# Swapping residues in an antibody against a PqqD family protein

The target was a PqqD family protein from Bacteroidales, possibly a single domain of the full protein. The site on it was mostly helical, with neighboring loops and a short stretch of strand, and it mixed acidic and polar side chains with hydrophobic ones.

Target sequence: MKIKEGYKIRNIAGEHVIVSIGTLNVNLTKVVSLNPSSVWLWEQLSGTEFDAGRVADLLTEHYEVERPTALADAETWIAQLRKAELIEE

The binder was an antibody Fv, made of a heavy and a light variable domain.

Starting design: VH: QVQLVQSGAEVKKPGASVKVSCKGSGYDFTSLWIHWVRQAPGQRLEWIGEIHPKSGVTKYNQKFKGRVTLTVDISASTAYMELSSLRSEDTAVYYCARAEGILGPGDLDIWGQGTLVTVSS VL: DVVMTQSPLSLPVTPGEPASISCRSSQSLDNEKGPNTFNWYLQKPGQSPQLLIYGVSNRASGVPDRFSGSGSGTDFTLKISRVEAEDVGVYYCMQGRGRRLTFGQGTKVEIK

Predicted structure:
């Protein structure tokens, strides 16, 4: 899977939100609030192909977390992006 | 509307067990951690543990490890906390709370209404 | 465990005046391997706790901008720029390093 093209993270009023850049016209903004770690994952994985295992590997390399917990968090992060229609399968 | 609704108050004798339920609605129950926190009368909040509903992964406060079991029924969108070998010191309001956010413990953004558990002889 | 110590434990206030609550942790909450969770919660009389501030300084959804959080290391502060009657209750700080949550003693804010 990969993150869809045409979206970027902006800091609006102290919150990190995902906004559409648009392709032909300015589209309606998708507002998904992200915590700093979700922002970090987005920055590492944008433009790449990944699965939950790759996300978990990033988490265990860079955070104080055991792999079963990291895999649970990875699935949660992916589910949030899928619900927001930000994932390309 | 996102909410967590807990089971009703319980009165137990020392040595018994209690199982508190926490039903989530209005969001994807399977993807967000559920934490359990208690508050004895006039005391600070005390963390019991957490469970990830989809994976079943748990982490417990060592103070309660061996006496507490967290489970989930995904089909019912319900989390459970079972506490065994009850003592009078376990008298408290027990809360479930949803963690918004990932990585680390998350932020407890939605709380259940609380369940009073009274342990008395 | 990381011990969280709040000051003051009781804070009588006059509506319209500022208020400040301190929370100190027994260990630094700076985390070289990822984000630290440091949050403020309000428990209004007869209610469940509610999230006010997450990640030290970010207001939760629906929280008025009169609430602000700051701090780093071991020292953290919640400020209310102009206290309103609805702000009464017990304020708790919380930390989550190592996925082991601990709370402060609480600060009871009440109208004097």
């Amino acid at each position: 899977m990969k993150i869809k093209e045409g979206y970027k993270i902006r800091n609006i009023a102290g919150e990190h939100v995902i906004v559409s850049i648009g392709t032909l016209n300015v589209n309606l903004t998708k507002v998904v609030s992200l915590n700093p770690s979700s922002v970090w994952l987005w920055e590492q994985l944008s433009g790449t192909e990944f699965d939950a295992g790759r996300v978990a590997d990033l988490l265990t390399e860079h955070y104080e977390v055991e792999r079963p917990t990291a895999l649970a968090d990875a699935e949660t992060w992916i589910a949030q992006l899928r619900k927001a229609e930000l994932i390309e399968e | 509307q996102v909410q967590l609704v807990q089971s009703g108050a319980e009165v137990k004798k020392p040595g018994a067990s209690v199982k508190v339920s926490c039903k989530g609605s209005g969001y994807d129950f399977t993807s967000l951690w559920i934490h359990w926190v208690r508050q004895a009368p006039g005391q600070r909040l005390e963390w019991i543990g957490e469970i990830h509903p989809k994976s079943g992964v748990t982490k417990y406060n060592q103070k309660f490890k061996g006496r507490v079991t967290l489970t989930v029924d995904i089909s019912a969108s319900t989390a459970y906390m079972e506490l065994s070998s009850l003592r009078s010191e376990d008298t408290a309001v027990y809360y479930c709370a949803r963690a918004e956010g990932i990585l680390g413990p998350g932020d407890l953004d939605i709380w259940g209404q609380g369940t009073l558990v009274t342990v008395s002889s | 465990d990381v011990v969280m110590t709040q000051s003051p434990l009781s804070l009588p206030v006059t509506p319209g005046e500022p208020a400040s609550i301190s929370c100190r942790s027994s260990q630094s909450l700076d985390n070289e391997k990822g984000p630290n969770t440091f949050n403020w919660y309000l428990q209004k009389p007869g209610q469940s706790p509610q999230l006010l501030i997450y990640g030290v300084s970010n207001r939760a959804s629906g929280v008025p901008d009169r609430f602000s959080g700051s701090g780093s290391g071991t020292d953290f502060t919640l400020k209310i720029s102009r206290v309103e009657a609805e702000d009464v209750g017990v304020y708790y700080c919380m930390q989550g390093r190592g996925r082991r949550l601990t709370f402060g003693q609480g600060t009871k804010v009440e109208i004097k």

Every structure and binding outcome here came from computation, and none was measured. Numbering runs sequentially along each chain rather than by an antibody scheme. Binder residues are labeled heavy or light, and unlabeled residues belong to the target.

In the starting model, heavy W33 and light R99 both lay against T69 and reached D73, through a hydrogen bond and a salt bridge respectively. Heavy H52 and heavy S31 hydrogen-bonded to T76, and heavy V57 rested on P68. From CDR-H3, heavy I102 pressed against D73, T76 and W77, and heavy L103 against S37, L59 and Y63. Light K33 and light P35 also met Y63.

Trial 1. Computationally, the binder carrying heavy S31→A bound comparably to the starting design. This CDR-H1 serine had made a backbone hydrogen bond to T76, whereas alanine only grazed that residue. Neither the bond nor the serine hydroxyl seemed to count for much, and the serine stayed.

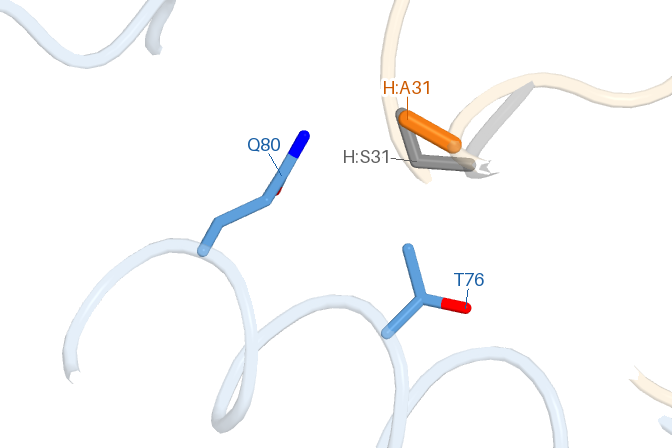
Heavy S31→A near T76 and Q80, with the old binder laid onto the new pose, the old side chain gray, the new one orange and target residues blue. Throughout, dashed lines are the polar contacts of just the one model drawn; the text follows the consensus of the predictions, so the two can differ.

Trial 2. Versus the starting design, heavy H52→I/G101→Q was predicted to bind far worse. Heavy H52, in CDR-H2, had leaned on A72 and hydrogen-bonded to T76, while heavy G101, in CDR-H3, had only brushed N35. The variant could not be placed reliably on the target. Losing the histidine ring or crowding the loop with glutamine might explain that, but the paired swaps could not be judged separately.

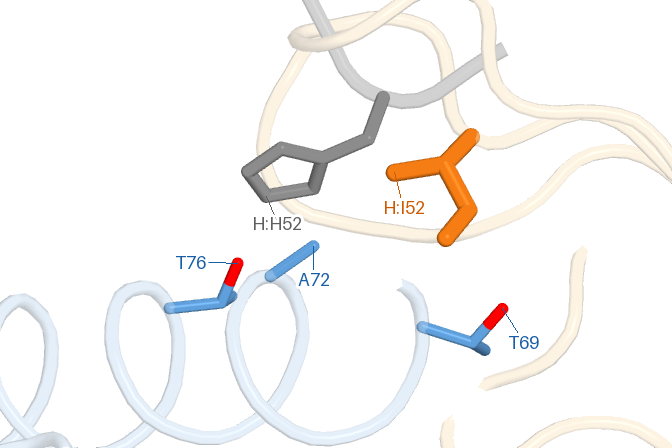
Heavy H52→I with T69, A72 and T76.

Trial 3. If light R99→K went ahead, the prediction said, the starting design would be the better binder. The CDR-L3 arginine had rested on T69 and paired with D73, and with lysine the binding geometry became uncertain. Since both are positive, charge alone was apparently not enough. Arginine's flat guanidinium group may have offered the reach and hydrogen-bonding geometry that this aspartate needed.

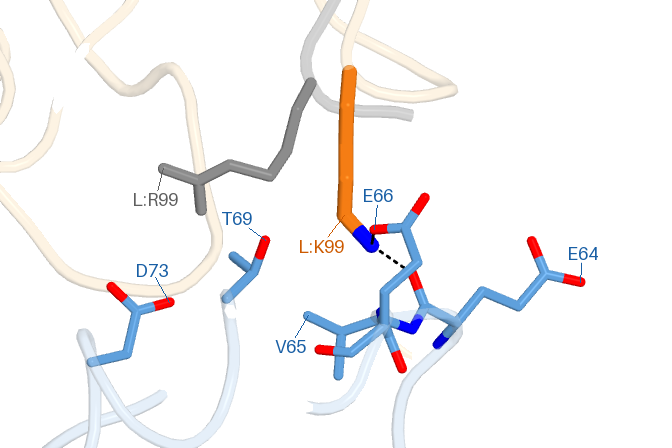
Light R99→K with E64, V65, E66, T69 and D73.

Trial 4. In the computation, the binder carrying heavy W33→S bound less favorably than the starting design. The CDR-H1 tryptophan had covered T69 and A72 while hydrogen-bonding to D73, and serine left no trustworthy model of the complex. So small a side chain probably could not replace either the indole's broad surface or its reach.

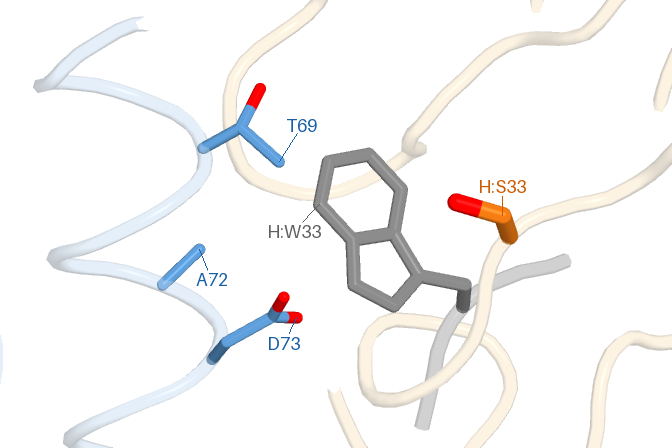
Heavy W33→S with T69, A72 and D73.

Trial 5. Against the starting design, heavy W33→N was predicted to bind far worse. Once more, the contacts with T69, A72 and D73 gave way to an uncertain placement. Asparagine can donate a hydrogen bond, as serine can, so the two trials together suggested that a donor helped little without the large ring to position it.

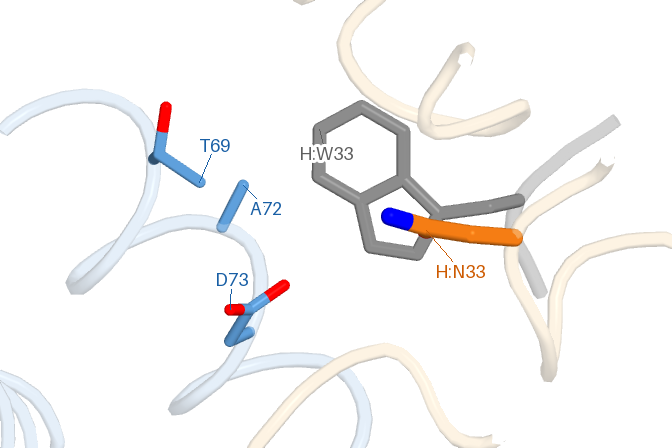
Heavy W33→N with T69, A72 and D73.

Trial 6. With light G34→I in place, the starting design was outperformed as a predicted binder. The CDR-L1 glycine had only skimmed H62 and Y63, whereas isoleucine settled against E64. A glutamate has nonpolar carbons beneath its charged tip, and these may have given the new side chain a useful surface. The swap was carried forward in the best design so far.

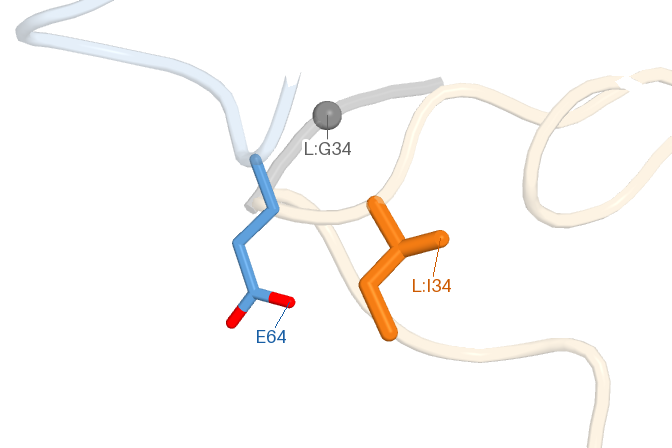
Light G34→I beside E64, with the old binder laid onto the new pose.

Trial 7. Computationally, the binder carrying heavy G101→S bound about as well as the best design so far. Glycine had made glancing contact with N35 and Q80. Serine formed a hydrogen bond to N35, and elsewhere light K33 came to rest on W40. A new hydrogen bond often just replaces one to water, which may be why nothing was gained. The swap was not kept.

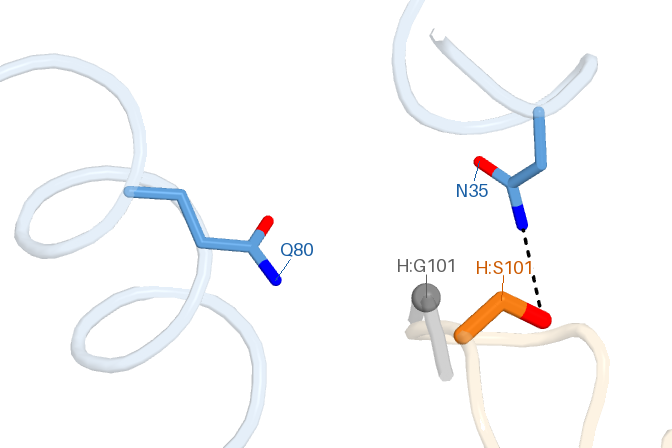
Heavy G101→S with N35 and Q80.

Trial 8. Versus the best design so far, heavy E100→T was predicted to bind better. This CDR-H3 glutamate had hardly engaged N35 and Q80, but with threonine the position made a backbone hydrogen bond to Q80. The shorter, uncharged side chain may have helped indirectly, by letting the loop sit more favorably. It was carried forward alongside light G34→I.

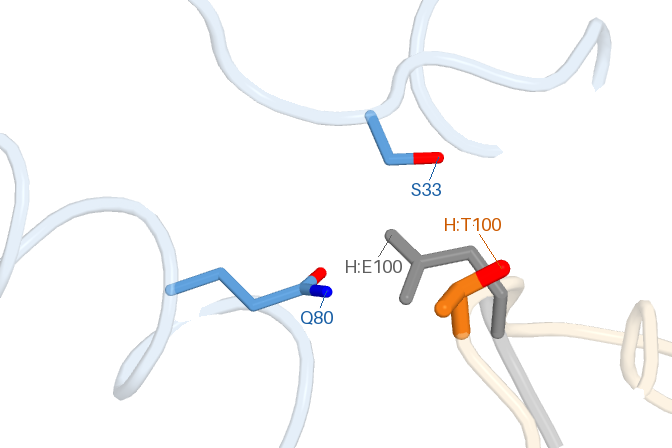
Heavy E100→T with S33 and Q80.

Trial 9. If heavy V57→F went ahead, the best design so far was expected to remain the better binder. The CDR-H2 valine had sat against P68, and phenylalanine kept that contact while extending to T69. The contacts did not explain the loss, though they showed that touching more of the target need not help.

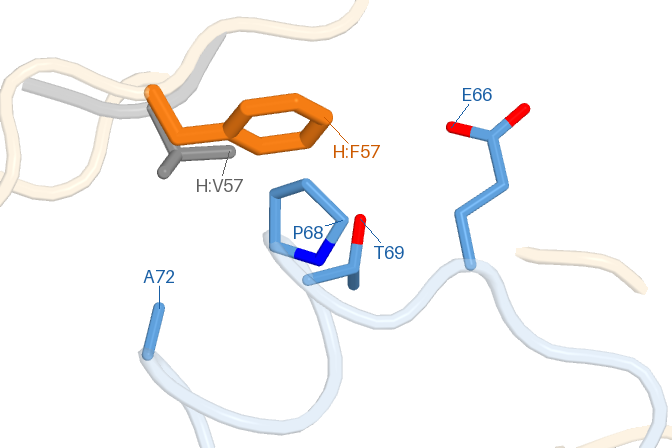
Heavy V57→F with E66, P68, T69 and A72.

Trial 10. In the model, the binder carrying heavy P53→L bound unfavorably compared with the best design so far. Neither residue made any consistent contact with the target, so the cause was probably indirect. Proline restricts the backbone, and here it may have held CDR-H2 in a shape that presented the neighboring heavy H52.

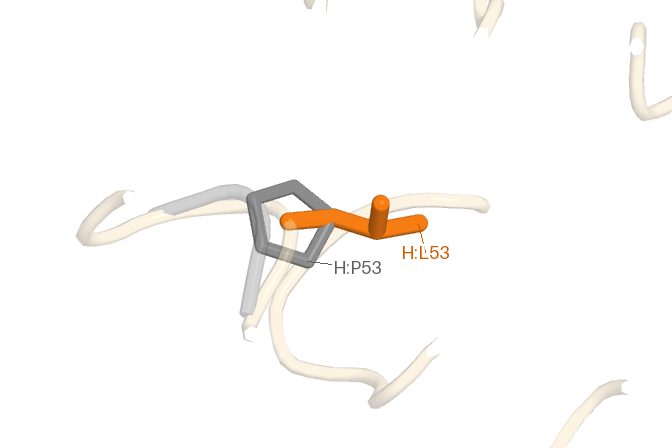
Heavy P53→L, with no target residue close enough to be drawn.

Trial 11. Against the best design so far, heavy H52→Y was predicted to bind worse. Histidine had lain on A72, hydrogen-bonding to its backbone and to T76. Tyrosine still lay on A72 but hydrogen-bonded to E75 instead. Its longer, hydroxyl-tipped side chain seemed to fit this stretch of helix less well.

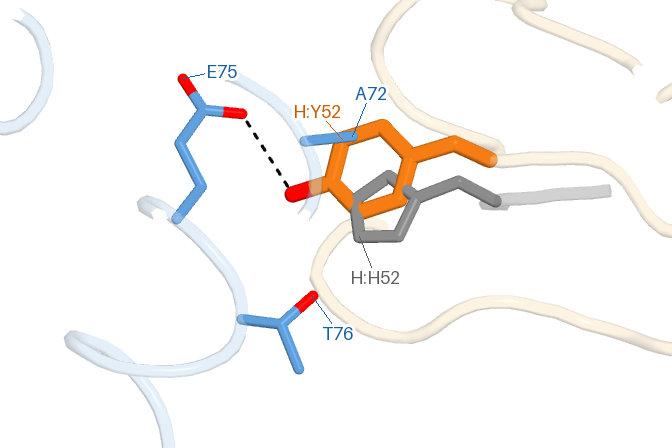
Heavy H52→Y with A72, E75 and T76.

Trial 12. With heavy T100→I/G104→S, the best design so far was roughly matched in predicted binding. Isoleucine preserved the backbone hydrogen bond to Q80, so that bond did not require threonine's hydroxyl. Further along CDR-H3, serine hydrogen-bonded to N35, where glycine had made no lasting contact. Together the swaps brought no clear benefit, and neither was kept.

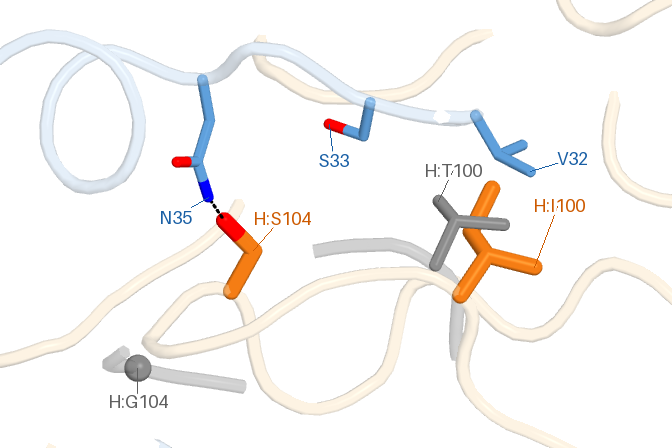
Heavy T100→I/G104→S with V32, S33 and N35.

Trial 13. Computationally, the binder carrying light E32→P bound comparably to the best design so far. This CDR-L1 position only grazed Y63 before and after, although the adjacent light K33 gained packing against E64. Its tolerance of such different residues suggested a peripheral role, and the glutamate stayed.

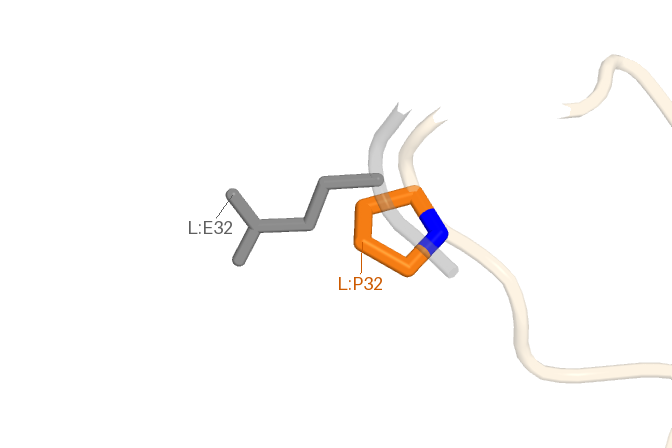
Light E32→P, with no target residue near enough to be drawn.

Trial 14. Versus the best design so far, heavy H52→I/S55→G was predicted to bind far worse. Isoleucine lacked histidine's hydrogen bonds and scarcely reached A72 and T76, while glycine gave up serine's faint contact with A72. The binder also shifted: light I34 moved against S37, W40 and Y63, and light K33 lost its backbone-to-backbone hydrogen bond with E64. Changes in CDR-H2 had thus rearranged contacts on the other chain.

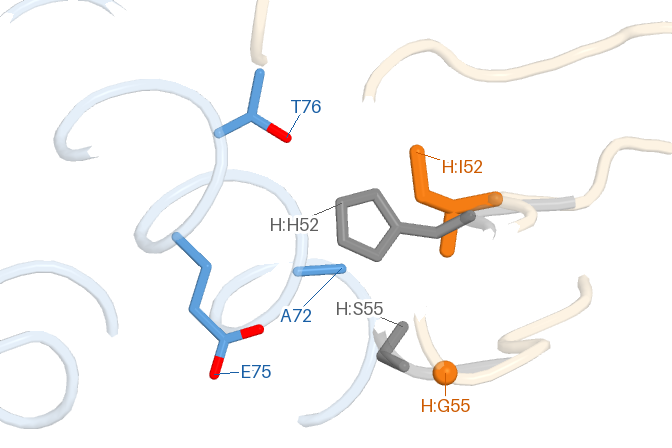
Heavy H52→I/S55→G with A72, E75 and T76.

Trial 15. If heavy H52→V/I102→Y went ahead, the best design so far was expected to be the better binder by far. Besides removing the histidine from A72 and T76, this replaced an isoleucine that had nestled against D73, T76 and W77 and made a backbone hydrogen bond to N35. No dependable arrangement of the complex emerged. Tyrosine may have been too bulky, but it was never tested alone.

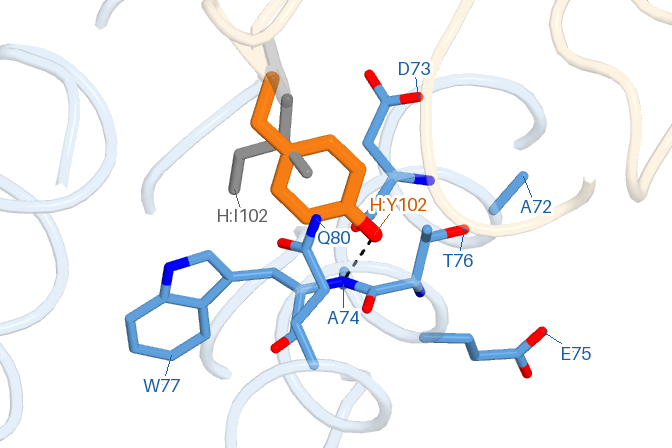
Heavy I102→Y with nearby target residues including D73, T76, W77 and Q80.

Trial 16. Computationally, the binder carrying only heavy H52→V bound far less favorably than the best design so far. Without histidine's hold on A72 and T76, it again could not be placed with confidence. Valine alone was therefore enough to produce a loss like the previous one, perhaps because a short, branched side chain could not span the gap that a ring had filled.

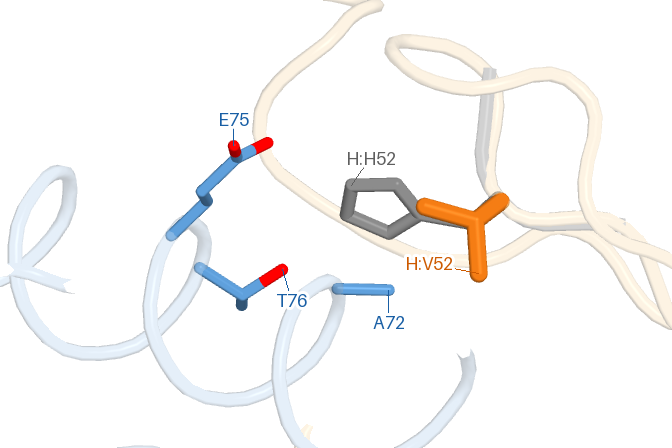
Heavy H52→V with A72, E75 and T76, the variant laid onto the earlier design's pose.

Trial 17. With heavy L32→F/H52→F, the best design so far was outperformed as a predicted binder. In CDR-H1, leucine had only brushed T76 and Q80, whereas heavy F32 spread across T76, A79 and Q80. Heavy F52 gave up histidine's hydrogen bonds but lay against A72 and E75. Elsewhere, light Y54 met L34, and light R59 gained packing and a salt bridge with E15. Flat rings appeared to suit this helical face, though neither swap could be credited alone. Both were carried forward.

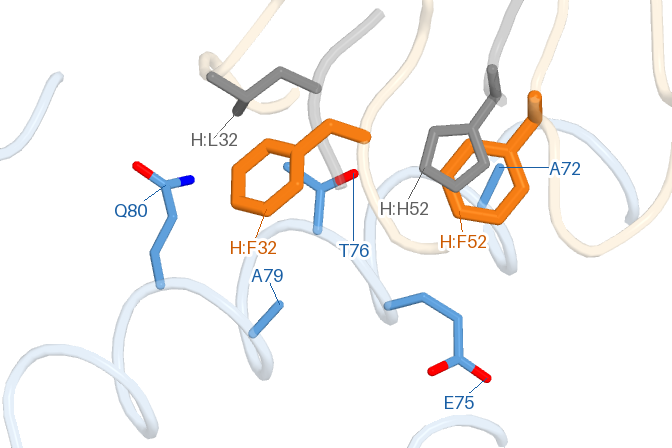
Heavy L32→F/H52→F with A72, E75, T76, A79 and Q80.

Trial 18. Versus the best design so far, heavy F32→R was predicted to bind far worse. Where phenylalanine had covered T76, A79 and Q80, arginine merely skimmed T76 and Q80. The contacts of light Y54 with L34 and light R59 with E15 vanished too. A flexible, charged side chain probably suited this uncharged patch poorly, and the ring may have helped seat the whole Fv. Phenylalanine stayed.

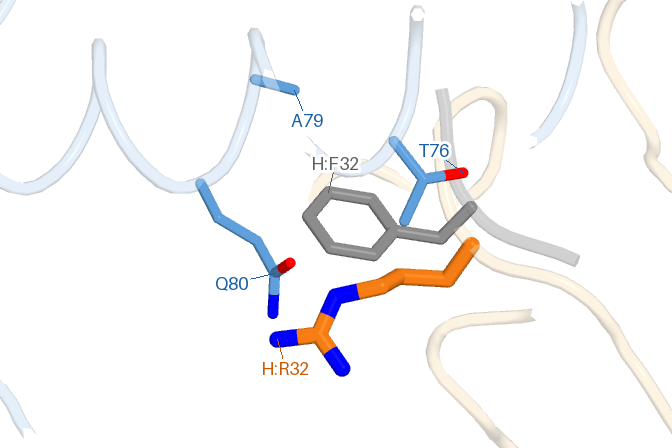
Heavy F32→R with T76, A79 and Q80.

The best design overall came from trial 17 and carried light G34→I and heavy L32→F/H52→F/E100→T. It was predicted to bind far better than the starting design, and its interface was modeled with confidence.

Final design: VH: QVQLVQSGAEVKKPGASVKVSCKGSGYDFTSFWIHWVRQAPGQRLEWIGEIFPKSGVTKYNQKFKGRVTLTVDISASTAYMELSSLRSEDTAVYYCARATGILGPGDLDIWGQGTLVTVSS VL: DVVMTQSPLSLPVTPGEPASISCRSSQSLDNEKIPNTFNWYLQKPGQSPQLLIYGVSNRASGVPDRFSGSGSGTDFTLKISRVEAEDVGVYYCMQGRGRRLTFGQGTKVEIK

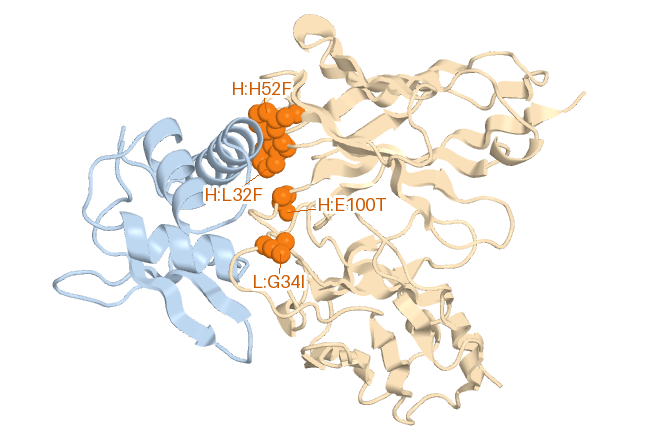
The whole final complex, with the target pale blue, the binder pale orange and side chains that differ from the start shown as orange spheres.

For this target, the predictions favored aromatic side chains along the helix from T69 to Q80: heavy W33 over T69 and A72, heavy F52 over A72 and E75, and heavy F32 over T76, A79 and Q80. They also favored particular partners for D73, the tryptophan at heavy 33 and the arginine at light 99. Other acidic residues found salt bridges in the final model, E75 with heavy K54 and E15 with light R59, although those binder positions were never varied.

CDR-H3 supplied aliphatic packing, with heavy I102 against L41, D73 and W77, and heavy L103 against S37, L59 and Y63. Heavy D107 hydrogen-bonded to N35, and backbone hydrogen bonds linked heavy S31 to T76, heavy T100 to Q80, heavy I102 to S37 and light K33 to E64. The predictions preferred threonine to glutamate at heavy 100, and isoleucine to glycine at light 34, even though that isoleucine was not among the main final contacts.

They disfavored small polar residues at heavy 33, lysine at light 99, arginine at heavy 32, leucine at heavy 53 and phenylalanine at heavy 57. At heavy 52, tyrosine fell short, and every variant with valine or isoleucine fared far worse. Extra serine hydrogen bonds to N35 brought no predicted gain. Above all, the predictions favored keeping the partners of D73 intact and covering the helix around it with rings that fit.